Fitting a nanobody to a STAS/SEC14 domain-containing protein

How do you bind a surface where greasy side chains sit right beside acids and amides? Covering the hydrophobic parts is favorable, but any polar group covered along with them gives up its water and needs something in return. That is the problem posed by this site on a STAS/SEC14 domain-containing protein from Cytophagales. Every structure and every change in binding that I describe is computed, and none has been measured.

Here is the target: MKIFESKYKSVAYQEDLSLMITRWNPDSIELDESTFKTQIKAWLSEVKRLKPSCLLIDTTHFKFIIEPTVQDWFDQEVFSAYSKAGVQKKAFLMSQDVFTQVALQQHTDEVTNQTFEVAFFSTEEEALGWLKK

And here is the starting nanobody: EVQLVESGGGLVQTGDSLRLSCAASGSILSTFPVAWFRQAPGKQRELVARVSTDGSTYYADFAKVRFTISRDTAKQTVYLQMSSLRPEDTAVYYCAVYLPLVKYWGQGTQVTVSS

Predicted starting complex, target first:
């Protein structure tokens, strides 16, 4: 069920799977740092409200080039929210080019000191299959 | 399968130097920004140094004088040269790659600095 949409992304929630799906749009190329942070804060309000166990983040069309300082801010904000909401699994759906680079490096599950699992996929079918385990 | 592989950690004495290495196959270390982070027991993970794709660098205040980050694109390796080490530098040091909306982490390498 779609719960909101902006120029830059859409968010849907599947209650039976406790799954929140976020899909970034090609218009994300038009973001700036301030607008990106606003989009993230709105998205985090939905994570707090819905308390999903699983996240699917579709970045296949994500075009905004994030400066490392903004990425660090983002990671700090989402880590706090995920811990409070009880998020257990996060799947990233990536373009084939990016996925090839990550697959050569193996995914980061259990390697870092994280409270939830992260995995990377190039097809939605594989991502959904992993999330249902 | 291949991960980001940190190496070069170990037990050293105050005042010593160490060079940490972060290696990977392919082009991931030259395609995206790369950073070193560290985490001491009971503390939050903190940024040490970062190198961007254009070669520009950033250092945390505690690292500005004593540590140098560098990238060898021919070897697909990022280094952290640490000098004048102190007991407070004791931590697990992690290499991280800035992918869009997510950091990709190595397993970490332990650095222990004795008095």
């Amino acid at each position: 069920m779609k719960i909101f949409e902006s120029k830059y992304k859409s968010v849907a929630y599947q209650e039976d799977l406790s799954l929140m799906i976020t899909r970034w749009n090609p218009d994300s190329i038009e973001l700036d740092e301030s607008t990106f942070k606003t989009q993230i804060k709105a998205w985090l309000s939905e994570v707090k409200r819905l308390k999903p166990s699983c996240l699917l983040i579709d970045t296949t069309h994500f075009k905004f080039i994030i400066e490392p300082t903004v990425q660090d801010w983002f990671d700090q904000e989402v880590f706090s929210a995920y811990s409070k909401a009880g998020v257990q699994k996060k799947a990233f759906l990536m373009s084939q080019d990016v996925f090839t680079q990550v697959a050569l490096q193996q995914h980061t599950d259990e390697v870092t000191n994280q409270t939830f699992e992260v995995a990377f996929f190039s097809t939605e079918e594989e991502a959904l299959g992993w999330l249902k385990k | 399968e291949v991960q980001l592989v940190e190496s070069g950690g170990g037990l050293v004495q105050t005042g010593d130097s160490l060079r940490l290495s972060c290696a990977a196959s392919g082009s991931i270390l030259s395609t995206f920004p790369v950073a070193w982070f560290r985490q001491a027991p009971g503390k939050q993970r903190e940024l040490v140094a970062r190198v961007s794709t254009d070669g520009s660098t950033y250092y945390a205040d505690f690292a500005k004088v004593r540590f140098t980050i560098s990238r060898d694109t021919a070897k697909q390796t990022v280094y952290l040269q640490m000098s004048s080490l102190r007991p407070e530098d004791t931590a697990v040091y992690y290499c991280a790659v800035y992918l869009p909306l997510v950091k990709y982490w190595g397993q970490g390498t332990q650095v222990t600095v004795s008095s």

I number each chain sequentially, without an antibody numbering scheme. In the starting model, the binder's CDR3 lies against a largely aromatic patch, CDR1 touches the target's Q101, and CDR2 and CDR3 both reach the target's acidic D72. A script picks the swaps, and each mutant is compared with the parent sequence, meaning the best design up to that point.

The Y98T mutant binds the target far worse, the prediction says. In the parent, this CDR3 tyrosine rests against the target's P68, Q71 and D72 and hydrogen bonds to D72. With threonine, the model finds no convincing way to place the binder. Presumably the short side chain leaves a gap that nothing else in this sequence makes up for. The parent stays.

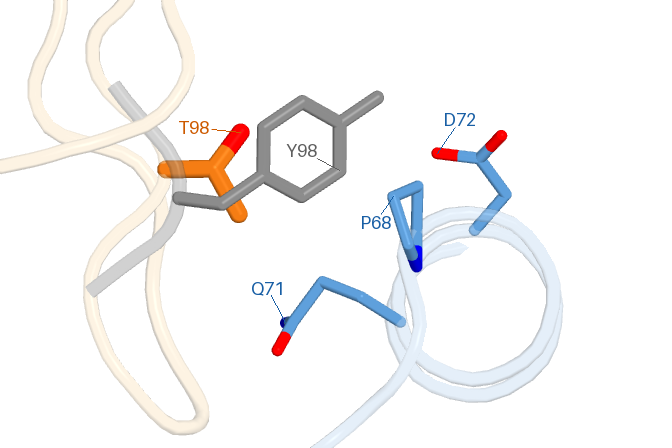
Y98T beside the target's P68, Q71 and D72, with the old side chain in gray, the new one in orange and target residues in blue. In every panel, a dashed line is a polar contact in that particular model; the description keeps to bonds found in a majority of the models.

With R50Y and Y98T together, the predicted association seems to improve. At position 50 in CDR2, arginine touches the target's P68 and forms a salt bridge with D72, whereas tyrosine lies along E67, P68 and T69. The binder's T98 now meets the target's I66 and Q71. Nearby, the binder's P33 gains contact with I65, A35 with P68, and S52 hydrogen bonds to E67, although L101 loses the target's F62 and Y104 loses F120.

So the same threonine fares very differently once Y50 accompanies it. My inference is that a ring at 50 and a small residue at 98 let the binder settle differently around the target's P68. We have no mutant with R50Y alone, so we cannot tell what the threonine adds. Both swaps go into the parent sequence.

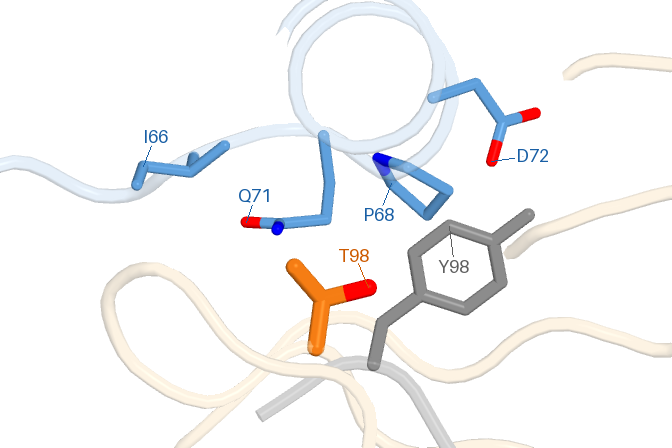
Y98T in the double mutant, with the target's I66, P68, Q71 and D72.

Modeling suggests that P100F costs the binder a great deal of affinity. This CDR3 proline sits against the target's T59 and F62. Phenylalanine keeps those neighbors and also reaches M94 and V98, but over in CDR1, S27 and I28 lose their backbone hydrogen bonds to the target's Q101, and I28 no longer leans on it. The bulky ring may push CDR1 away, or CDR3 may need proline's rigidity. We keep the proline.

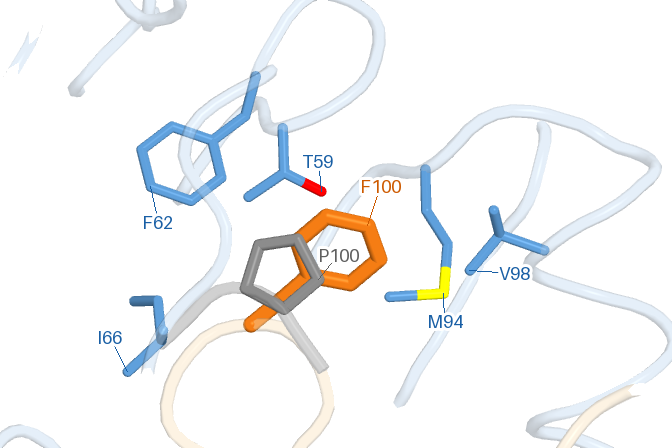
P100F with the target's T59, F62, I66, M94 and V98.

The mutant combining P33S and P100F has a far looser predicted grip than the parent. The binder's P33, in CDR1, ordinarily touches the target's I65, E67 and P68, but this mutant yields no reliable complex. Serine evidently does not rescue the phenylalanine, and since P100F is so damaging alone, we learn little about position 33. Neither swap is kept.

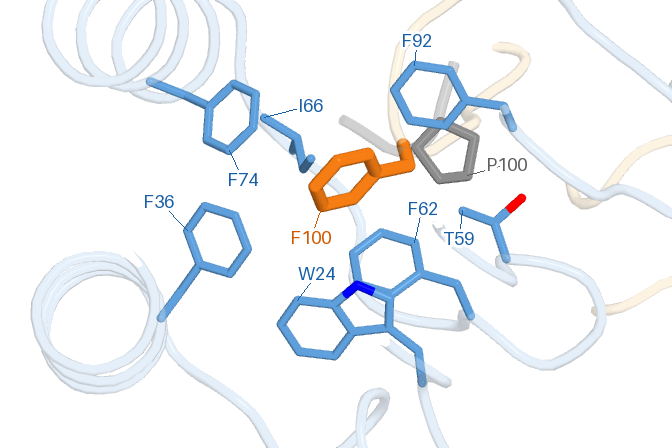
P100F in the mutant that also carries P33S, with target residues including W24, T59, F62 and F92.

The K103H mutant is predicted to be a stronger binder than its parent. Lysine at this CDR3 position touches the target's Q71, forms salt bridges with D72 and D75, and makes a backbone hydrogen bond to Q106. Histidine gives up those polar links and nestles against P68 and Q71. Meanwhile the binder's T98 gains contact with P68, and its V102 gains a backbone hydrogen bond to Q71.

Why might losing salt bridges help? At a protein surface they often barely repay the cost of stripping water from the charges, and a compact ring may let the loop sit more snugly. K103H joins the parent sequence.

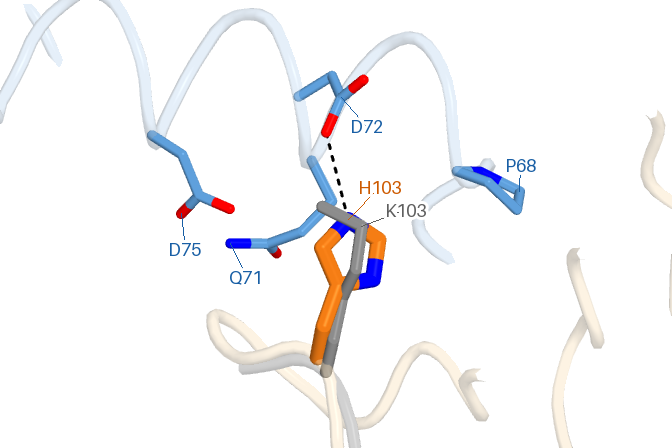
K103H with the target's P68, Q71, D72 and D75.

For S52D with P100F, the computed change in binding is a large decrease. The parent's S52, in CDR2, hydrogen bonds to the target's E67, while the mutant has no trustworthy binding arrangement. An aspartate could be repelled by that glutamate, but P100F is enough to account for the loss. The parent is unchanged.

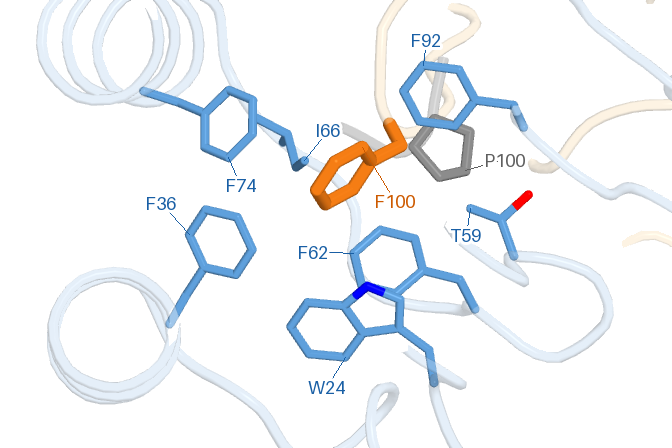
P100F in the mutant that also carries S52D, with target residues including F36, T59, F62 and F74.

The mutant with I28L and T53I probably binds about as well as the parent, going by the model. In CDR1, leucine keeps both isoleucine's contact and its backbone hydrogen bond with the target's Q101. In CDR2, T53 only grazes the target's I65, and isoleucine makes fuller contact. That extra hydrophobic touch brings no evident benefit, so we carry neither swap forward.

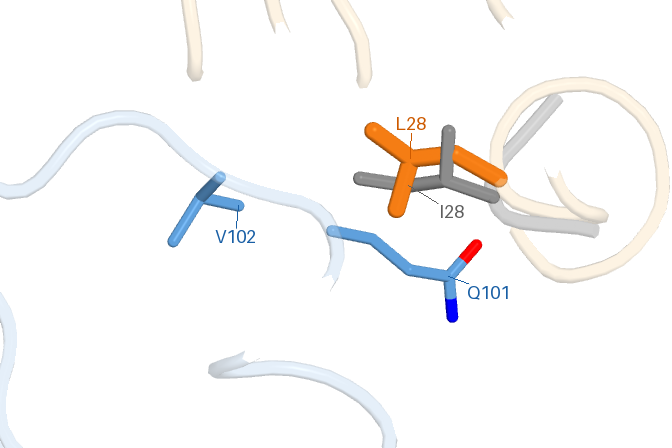
I28L in the double mutant, beside the target's Q101 and V102.

With Y50K, the predicted association seems to deteriorate sharply. The tyrosine's contacts with the target's E67, P68 and T69 give way to a complex the model cannot settle on. You might expect lysine to suit the nearby acids, yet both positive residues we have seen here fare worse than tyrosine when position 98 is threonine. I infer that the broad ring matters more than charge. Tyrosine stays.

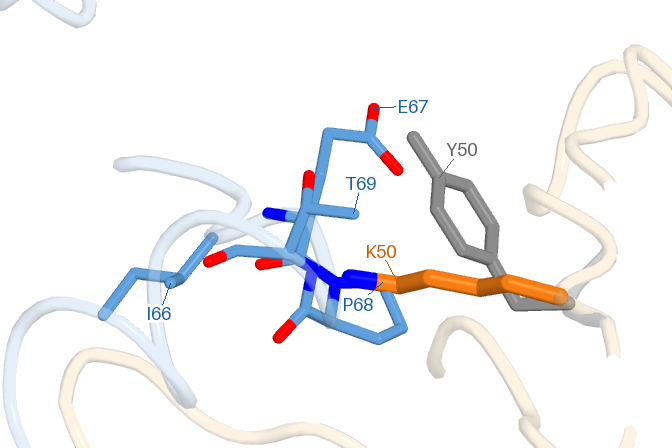
Y50K laid onto the parent's pose, with the target's I66, E67, P68 and T69.

Modeling suggests that with I28L alone, the binder retains about the same affinity. Again leucine lies against the target's Q101 and preserves the hydrogen bond. That bond comes from the backbone, which probably explains why either isomer serves. The parent keeps its isoleucine.

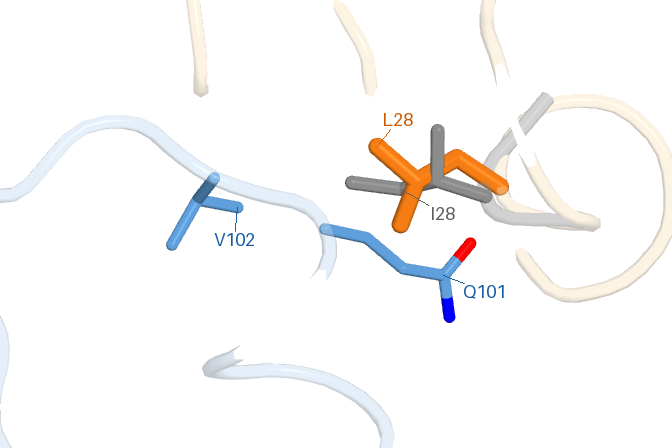
I28L as a single swap, beside the target's Q101 and V102.

The mutant with S27E and Y104F has a looser grip than before, as computed. In CDR1, S27 makes a backbone hydrogen bond to the target's Q101, which glutamate merely brushes. In CDR3, Y104 touches the target's V102, A103 and F120 and hydrogen bonds to the backbone of A103, while phenylalanine touches V102 and Q105 and lacks that bond. In the binder's framework, W105 loses a backbone hydrogen bond to the target's Q106, and L4 gains one to Q105. Either swap could be responsible, and both are dropped.

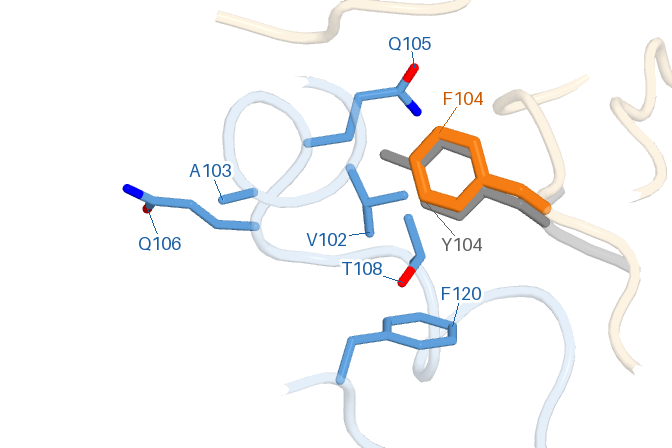
Y104F with the target's V102, A103, Q105, Q106, T108 and F120.

The T31S mutant is predicted to be about as effective a binder as its parent. Threonine and serine at this CDR1 position both just skim the target's I65, so the missing methyl group probably has little to do. We stay with the parent.

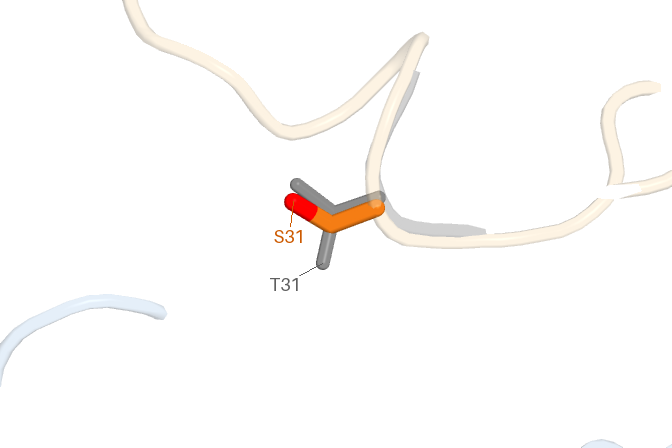
T31S, with no target residue close enough to be drawn.

For Y104I, the computed change in binding is a decrease. Isoleucine still touches the target's F120, but it loses V102 and A103, including the hydrogen bond. As in the mutant containing Y104F, the binder's W105 lets go of the target's Q106 while L4 bonds to Q105. This time the swap stands alone, and the shared pattern suggests that tyrosine's ring and hydroxyl together hold this edge of the interface in place. Tyrosine is retained.

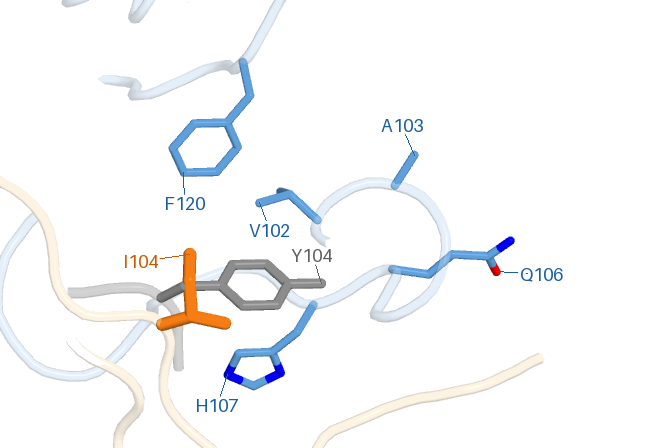
Y104I with the target's V102, A103, Q106, H107 and F120.

The L101V mutant probably binds far worse, according to the prediction. This CDR3 leucine reaches in among the target's W24, F36, I66 and F74, while its backbone hydrogen bonds to Q71. With valine, no credible complex emerges. Valine is also hydrophobic, but it is shorter and branches next to the backbone, so it may fail to fill the pocket or may distort the loop. Leucine stays.

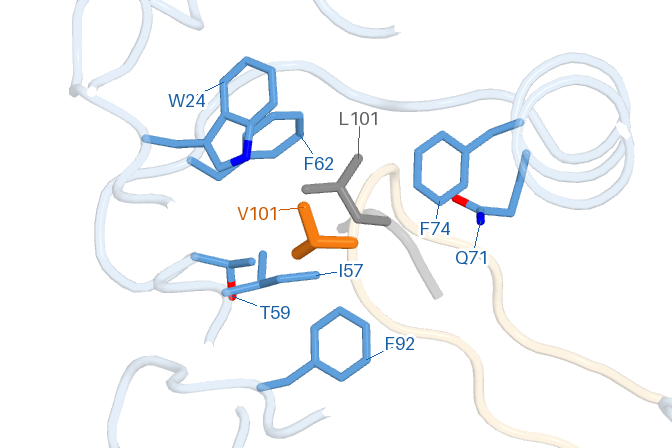
L101V laid onto the parent's pose, with target residues including W24, F62, Q71 and F74.

With G26Q and V102D, the modeled association seems to deteriorate greatly. The binder's G26, in CDR1, hardly meets the target's Q101, but its V102, in CDR3, presses against F92 and F120 and makes a backbone hydrogen bond to Q71. The mutant cannot be placed with confidence. Burying a carboxylate against those rings is the likelier culprit, though losing glycine's flexibility could also matter. Neither swap is adopted.

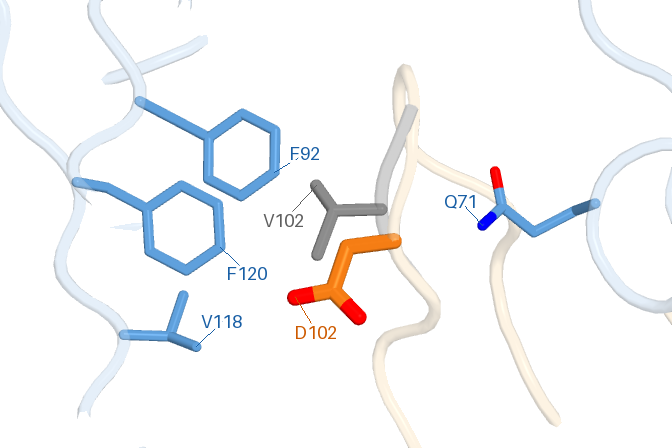
V102D with the target's Q71, F92, V118 and F120.

Modeling suggests that with T31G and F32D, the binder loses much of its affinity. In the parent's CDR1, T31 is only marginally in touch with the target's I65, while F32 rests on V98. The mutant gives no dependable structure of the complex. Aspartate is a poor partner for valine, and glycine may loosen the loop, but we cannot separate the two effects. The parent stands.

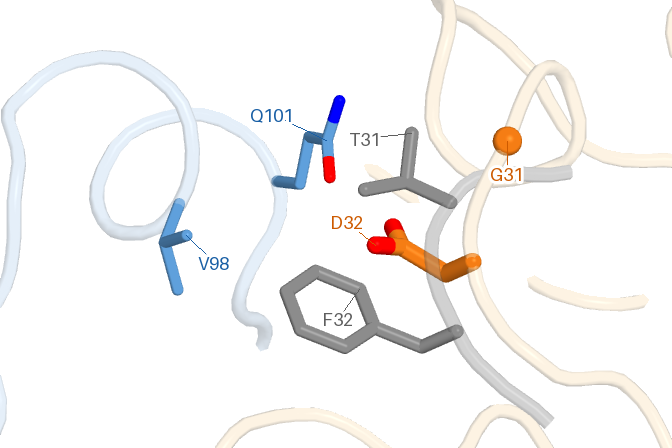
T31G and F32D with the target's V98 and Q101.

The best design overall carries R50Y, Y98T and K103H. It is predicted to bind far better than the starting nanobody, and its interface is modeled with confidence.

Its sequence is: EVQLVESGGGLVQTGDSLRLSCAASGSILSTFPVAWFRQAPGKQRELVAYVSTDGSTYYADFAKVRFTISRDTAKQTVYLQMSSLRPEDTAVYYCAVTLPLVHYWGQGTQVTVSS

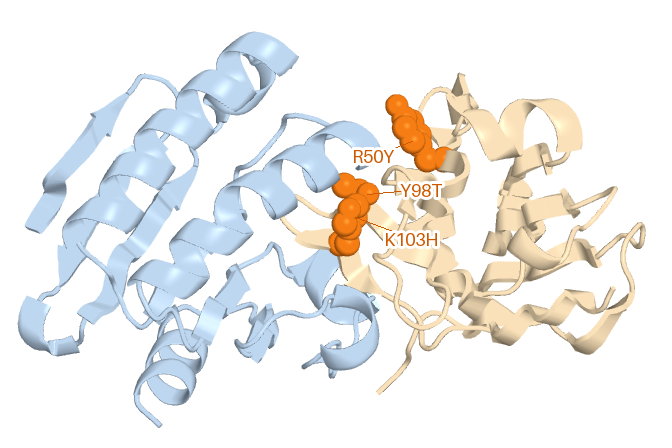
The whole final complex, with the target in pale blue, the binder in pale orange and the side chains that differ from the start as orange spheres.

So what does this target want from a binder? The predictions favor a closely fitted CDR3: proline at 100 against the target's T59 and F62, leucine at 101 in the aromatic pocket, and tyrosine at 104 bonded to the backbone of A103. A hydrophobic residue at 102, against the target's F92 and F120, also looks desirable. Around the target's P68, they favor tyrosine at 50 paired with threonine at 98, and histidine at 103. Charge still has a place, since the framework's R45 pairs with the target's D72 in the final model, but fit appears to count for more at 50 and 103. CDR1 tolerates conservative swaps at 28 and 31, and its backbone bonds to the target's Q101 seem worth preserving.

The predictions argue against a bulky ring at 100, a shorter side chain at 101, replacing the tyrosine at 104, and a positive residue at 50 alongside threonine at 98. More tentatively, because those swaps come only in pairs, they argue against acids at 32 and 102, where the target offers hydrophobic surface.